The target is a bacterial NADPH-dependent 7-cyano-7-deazaguanine reductase: MKLHENLKALGNAGTVYCYDNPDPALLEAFPSPFSVNELNPAGAIGTIHIECPEFTCLCPLTGQPDFAKIVIDYRPDKLCVESKSLKLYLGSFRMFGEFHEAGVNRICNDLVKLLSPISLTVRGEFTPRGGIPFWPTAEYRSP

The starting design is a 94-residue minibinder: GLSEDDIEYIYYNEYEVYLFFVLKKFQEDEDKIDEGIRILRDNQGNREGLHRKMKELLGDLSEPREYLKERLYKKFPSPEDKKEIDRLVDSLFQ

Modelled complex:
């Protein structure tokens, strides 16, 4: 079921909420302050840790919701991800069916494409359904 | 009749239905959506707590109840299965 048409009537003009189709076009980036000399005269190495504890998607086989904390760590080159856009992007998975590993890999690939970071790691800490926790990790390092 | 696997399928469809109605009601209110997701995550295996907290968040649960029944009728269309679905779903939403 596609919810995005029923969810388009938002108070913030131009915002499109989509919950059933992961959409990397929702992601936005901004210049990293670590790469601007006037903002980083000491040459500090910037690293960014993000936790997204209310991530959900659907099991592609059963339709039941899976729940996870998504943990993102990256060293930006020129760009940082804008936090509201990241939340909208992660929310686009909420009614989308995808396996745990594929979802984590997709998030990693989409963020790498947006940011071209020096390094980026995405870990999905999925809540078990009566078993062993399953925490796939995708890692990227620039050549 | 409904097997143990069919009964488990019914229970998991309840979570998807609640998620749908949280998203429908709260659209751009990400704090309320997050609250709904936390309730679903934290009350797995605690159906009484889940229903109580969802009623507090969503209000009247008759629309989610009816929606869940309609979804289940598509998978289990016989009149005998529909009666059993009504009994099980009404019990879940008590």

The binder's first helix lies against target residues Q64, P65 and M95, and the loop after it reaches the target's Y17 and Y19. The second helix covers target F67 and a charged patch formed by E54, K87 and R94. All structures and binding outcomes here are computed predictions, not measurements. Each design mutates the parent sequence, meaning the best binder so far, and is compared with it.

Does the E16Q variant, altered in the first helix, bind the target less or more avidly than the parent sequence?

Result: More avidly, by prediction. E16 rests against target P65, whereas Q16 contacts target L3 and L58 and hydrogen bonds to the backbone of G63. An amide can donate a hydrogen bond where a carboxylate cannot, which may explain the gain. Binder Y12 also picks up target T62, and binder R41 picks up target T127. E16Q is carried forward.

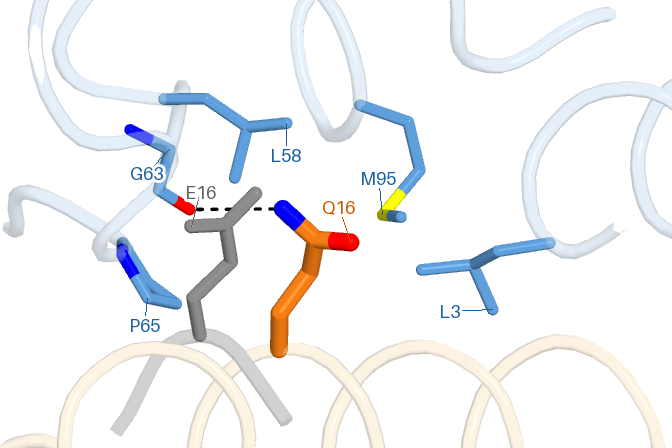
E16Q is shown with target L3, L58, G63, P65 and M95, with the old side chain gray, the new one orange and target residues blue. Only one of the repeated predictions is pictured each time, with dashes for its possible hydrogen bonds; the text counts only contacts that most of the models share.

True or false: would E70K, in the fourth helix, cost the binder some of its binding?

Result: False; predicted binding is about the same. Neither side chain keeps a lasting contact with the target, so the charge reversal probably has little to act on. The parent sequence stands.

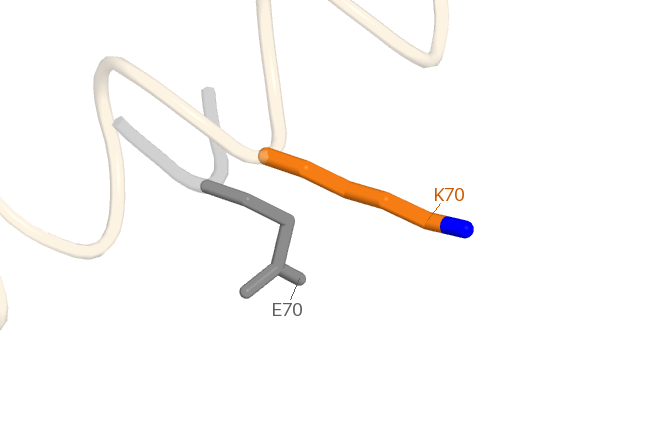
E70K is shown with no target residue near enough to draw.

Does the D34Y variant, altered in the second helix, hold on to the target more tightly?

Result: Seemingly not; its modelled grip loosens. D34 sits close to the like charge of target E54, but forms salt bridges with target K87 and R94. Tyrosine still touches E54 and gives up the bridges, which appear to be worth more than relief from the repulsion. Packing is also lost between binder E30 and target K87, and between binder R41 and target T127. D34 stays.

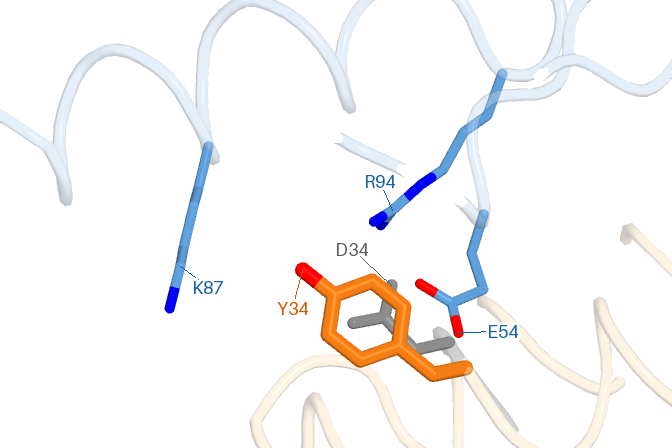
D34Y is shown beside target E54, K87 and R94.

Could Y12N, in the first helix, cost the binder some of its grip?

Result: No, the predicted grip stays much as before. Y12 lies against target T62 and Q64. The smaller asparagine loses T62 but keeps Q64 and adds a hydrogen bond to it, plausibly an even trade. The mutation is not adopted.

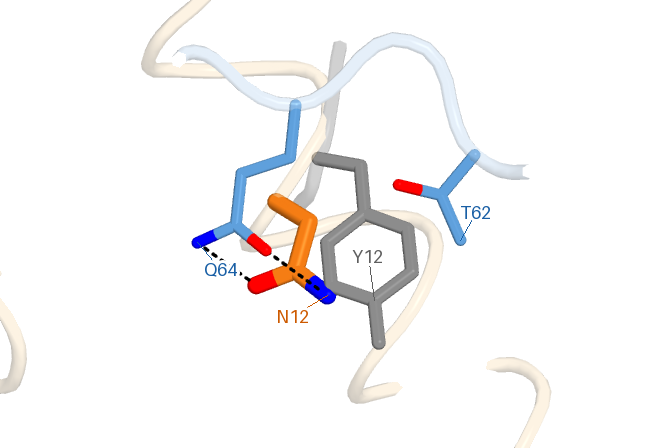
Y12N is shown with target T62 and Q64.

Would you expect F20V, also in the first helix, to bind less or more avidly than the parent sequence?

Result: About equally avidly, as computed. F20 contacts target N6, while valine only grazes target L10 and M95. The large ring therefore seems to contribute little here. The parent sequence keeps F20.

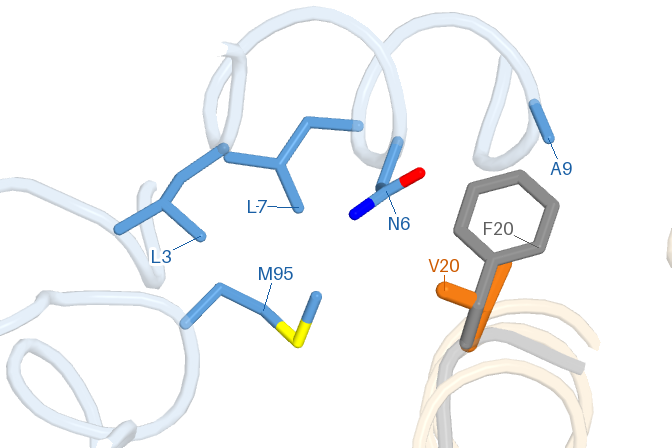
F20V is shown among target L3, N6, L7, A9 and M95.

True or false: would I37L and R38F together, in the second helix, cost the binder some binding?

Result: True, and the predicted loss is large. I37 fits among target E54, T56, F67 and R94, but leucine, branched differently, retains only E54 and R94. R38 makes a salt bridge with target E54, whereas phenylalanine merely lies against P53 and E54. A new hydrogen bond from binder Y12 to target Q64 does not compensate. Poorer fit, the missing charge or both could be responsible, and neither mutation is kept.

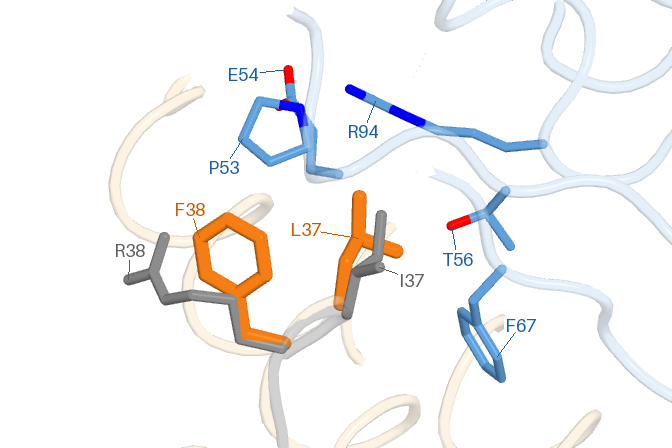
I37L and R38F are shown with target P53, E54, T56, F67 and R94.

Does the R41Y variant, altered late in the second helix, hold the target more tightly?

Result: Seemingly not; its computed grip is far looser. R41 lies along target F67 and T127 and hydrogen bonds to the backbone of P53. Tyrosine preserves the packing but not that bond, and binder R38 stops packing against target E54. Arginine's long reach and terminal hydrogen bond donors may be what this spot needs. R41 stays.

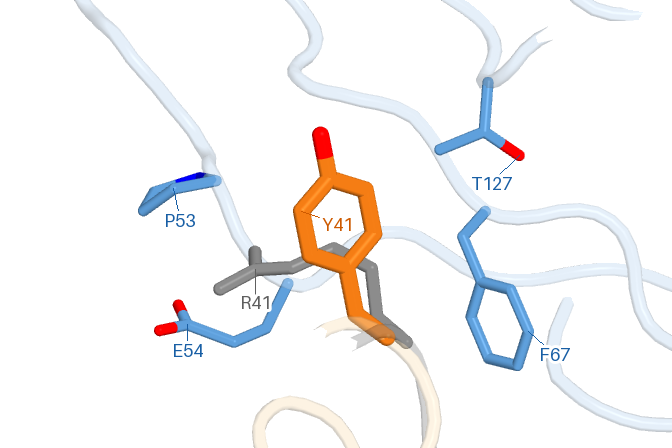
R41Y is shown near target P53, E54, F67 and T127.

Could E30L, early in the second helix, cost the binder some of its grip?

Result: Yes, the predicted grip loosens greatly. E30 touches target K87 and forms a salt bridge with R94. Leucine contacts target K84, K87 and L88 but cannot pair with a charge, and binder I37 slips off target T56. Nonpolar contact appears to be a poor substitute for an acid on this basic surface. E30 is retained.

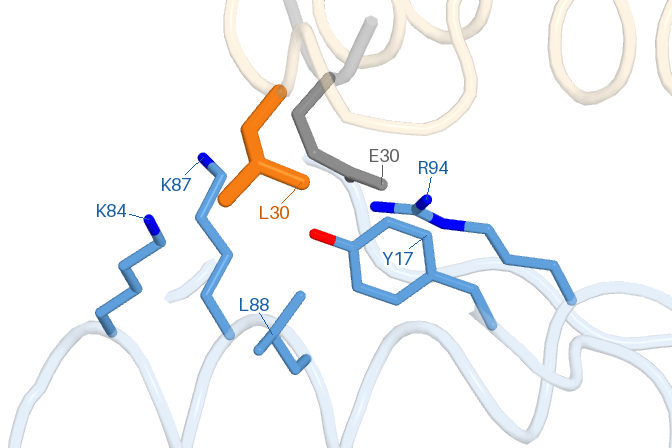
E30L is shown with target Y17, K84, K87, L88 and R94.

Does a design combining Y12L and D34S bind less or more avidly than the parent sequence?

Result: Less avidly, by prediction. L12 touches target T62 and Q64 as tyrosine does. S34 hydrogen bonds to target E54 but forfeits the salt bridges to K87 and R94. Elsewhere, binder Q16 gains packing with target G63, while binder L19 and I37 lose target T56 and binder R41 loses target T127. The earlier D34Y result points toward the missing bridges, although this design does not separate the mutations. Both are dropped.

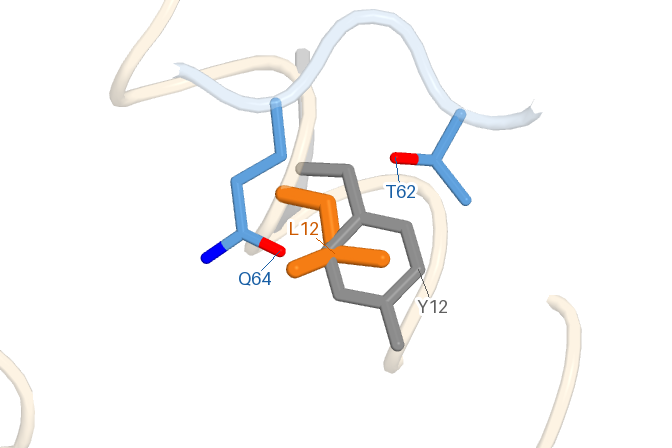
Y12L is shown beside target T62 and Q64.

True or false: would R41F cost the binder some of its binding?

Result: True; much of the predicted binding is lost. Like tyrosine, phenylalanine keeps contact with target F67 and T127 but lacks arginine's hydrogen bond to the P53 backbone. Binder R38 loses its packing against target E54 and binder L19 leaves target T56, though binder Y12 gains a hydrogen bond to target Q64. Covering the same residues again seems insufficient, and the parent sequence is unchanged.

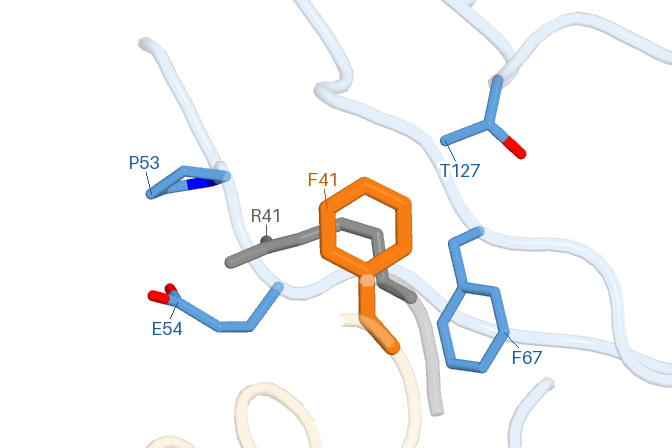
R41F is shown with target P53, E54, F67 and T127.

Does a variant with Y15F in the first helix and R41H in the second hold on more tightly?

Result: Seemingly not; the modelled hold is far weaker. F15 keeps tyrosine's contact with target P65 and adds F67. H41 touches target F67 and T127, but hydrogen bonds to T127 instead of the P53 backbone, and binder R38 again loses its packing against target E54. The resemblance to the other rings at position 41 casts suspicion on histidine, while the effect of Y15F alone is unknown. Neither is carried forward.

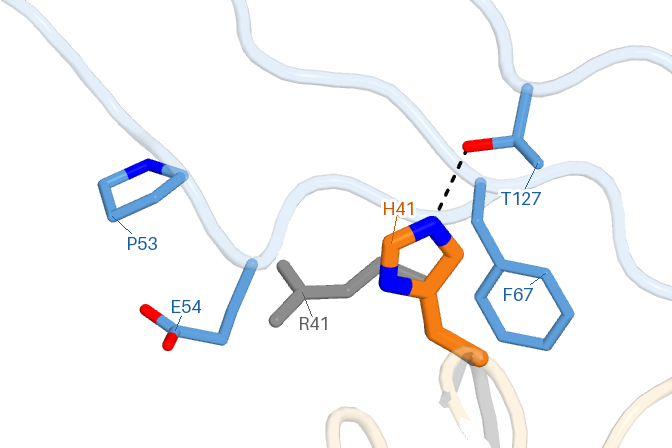
R41H is shown among target P53, E54, F67 and T127.

Could L23H in the first helix, with Q27H in the following loop, cost the binder some grip?

Result: No, the expected grip stays about as before. H23 keeps leucine's contacts with target Y19 and R94, exchanges M95 for L7 and hydrogen bonds to R94. Q27 touches target L10 and T15 and bonds to the L10 backbone, whereas H27 rests on target Y17 and bonds to it through its own backbone. Binder Y12 adds contacts with target G63 and P65 and a hydrogen bond to Q64, while binder L19 loses target T56. The gains and losses may cancel, and the parent sequence stands.

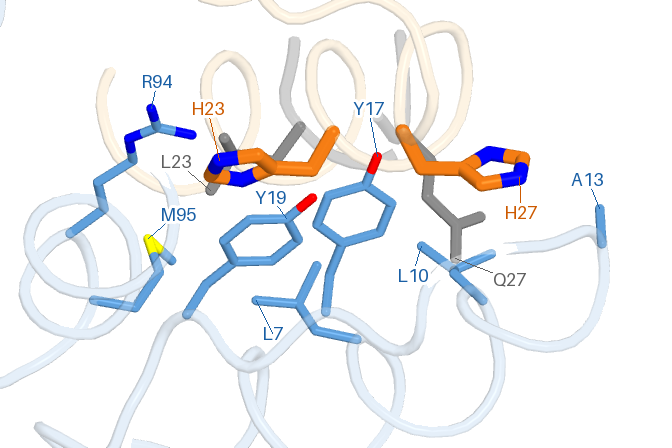
L23H and Q27H are shown with target L7, L10, Y17, Y19, R94 and M95.

Can you tell whether the Y15M variant binds less or more avidly than the parent sequence?

Result: More avidly, as modelled. Y15 contacts target P65, while methionine reaches both P65 and F67, with no contact changes elsewhere. A flexible, nonpolar chain plausibly settles well against these rings. Phenylalanine reaches them too, but any benefit in that design could be hidden by R41H. Y15M joins E16Q in the parent sequence.

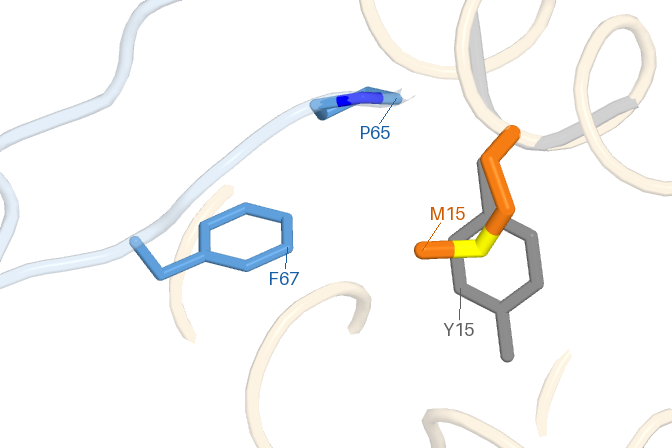
Y15M is shown beside target P65 and F67.

True or false: would D34W cost the binder some of its binding?

Result: True; computed binding falls sharply. In the current parent sequence, D34 lies against target E54 and has a salt bridge with K87. Tryptophan spreads over target P53 and E54 and loses the bridge. The missing charge is a likely cause, perhaps compounded by bulk. The mutation is discarded.

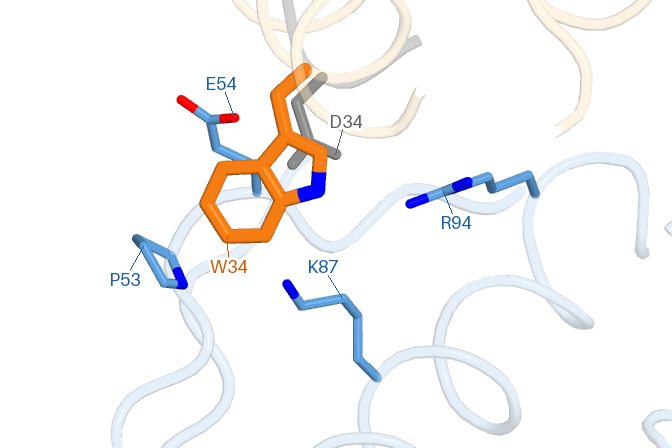
D34W is shown with target P53, E54, K87 and R94.

Does a variant carrying Y67W and K74Q, both in the fourth helix, hold the target more tightly?

Result: Seemingly not; its predicted grip stays similar. Neither original residue engages the target consistently. W67 reaches target L3 and Q74 just brushes target M1, but these contacts at the start of the target chain appear to add little. Neither mutation is kept.

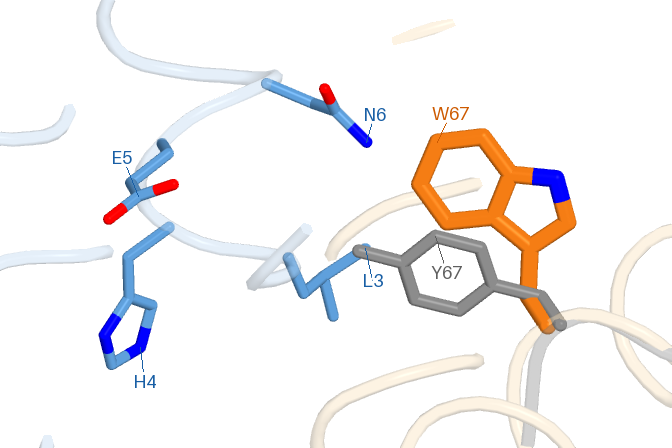
Y67W is shown near target L3, H4, E5 and N6.

Could D34M cost the binder some of its grip on the target?

Result: Yes, the modelled grip becomes far looser. Methionine keeps contact with target E54 but cannot form aspartate's salt bridge to K87, and binder L19 loses target T56. New contacts from binder F20, K24 and Y67 to target N6, L10 and L3, respectively, do not make up the difference. Since a flexible chain also fares poorly, lost charge looks like the common thread at this position. D34 stays.

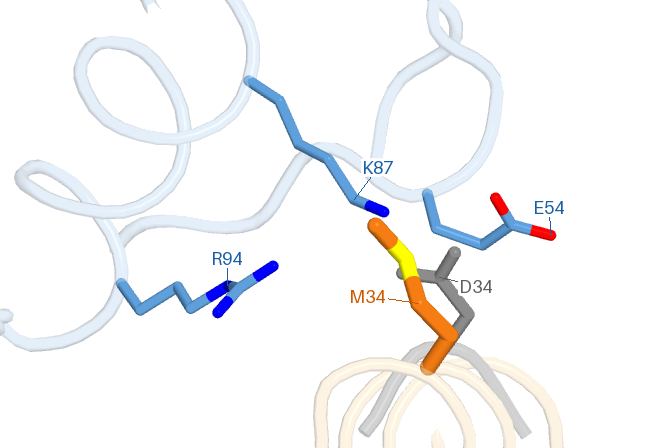
D34M is shown with target E54, K87 and R94.

Does the R41Q variant bind the target less or more avidly than the parent sequence?

Result: Less avidly, according to the prediction. Glutamine still touches target F67 and replaces packing against T127 with a hydrogen bond to it. Like every other replacement tried here, it lacks arginine's bond to the target's P53 backbone and its full positive charge, so either may matter. R41 is retained.

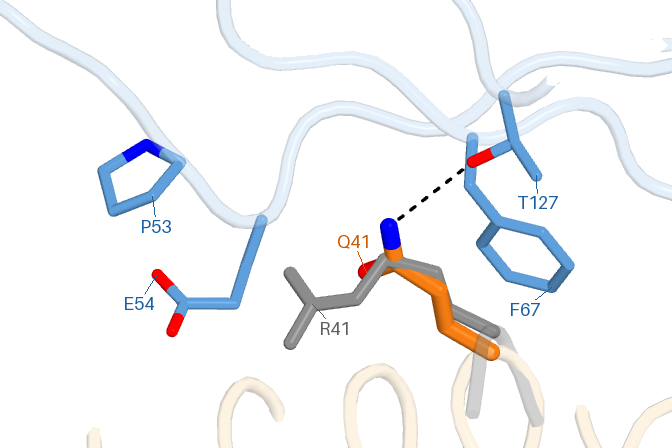
R41Q is shown beside target P53, E54, F67 and T127.

True or false: would N13Q in the first helix, with E28N in the following loop, cost the binder some binding?

Result: False; it is predicted to gain binding. N13 has no stable target contact, but the longer glutamine hydrogen bonds to the backbone of target T62. N28 lies against target Y17 just as E28 does, without the negative charge. The new bond is a plausible contributor, but neither mutation is tested alone, so the gain belongs to the pair. Both are carried forward.

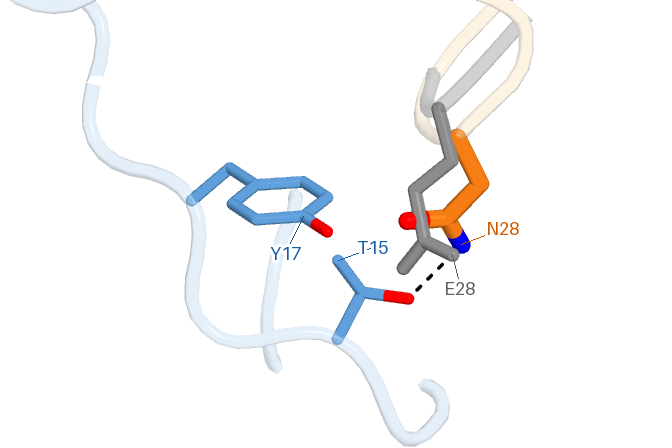
E28N is shown with target T15 and Y17.

The best design overall carries N13Q, Y15M, E16Q and E28N. It is predicted to bind far better than the starting design, and its interface is modelled with confidence.

Its sequence is: GLSEDDIEYIYYQEMQVYLFFVLKKFQNDEDKIDEGIRILRDNQGNREGLHRKMKELLGDLSEPREYLKERLYKKFPSPEDKKEIDRLVDSLFQ

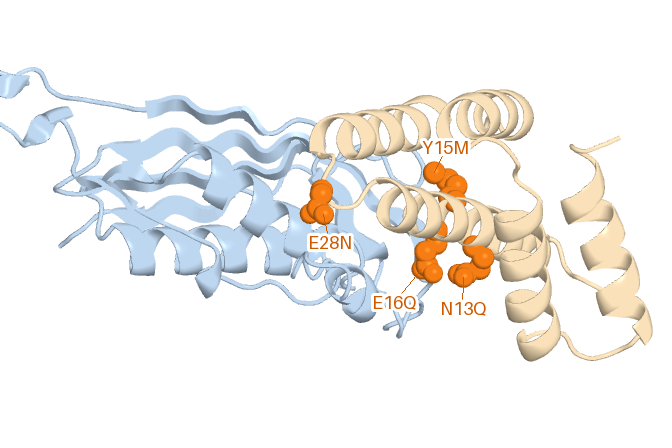
The final complex is shown with the target pale blue, the binder pale orange and the side chains that differ from the start as orange spheres.

Against this target, the predictions favor a second helix with well-placed charges: glutamate at binder position 30 to pair with target R94, aspartate at 34 to pair with target K87, and arginine at 41 to cover target F67 and T127 while bonding to the P53 backbone. They also favor keeping binder I37, nestled by target T56 and F67, and binder R38, paired with target E54, although these are only tested together.

Along the first helix, the predictions favor a flexible nonpolar residue at 15 against target P65 and F67, and a neutral amide at 16 for the backbone of target G63. Glutamine at 13 and asparagine at loop position 28 are favored as a pair. Binder L19 and L23 supply nonpolar contact around target M95, while the changes tried at binder positions 20, 23, 27, 67, 70 and 74, like Y12N, make little predicted difference. The main thing to avoid is replacing the charged residues at 30, 34 and 41 with uncharged ones, particularly aromatic or nonpolar side chains, which lower predicted binding even when they still touch the target.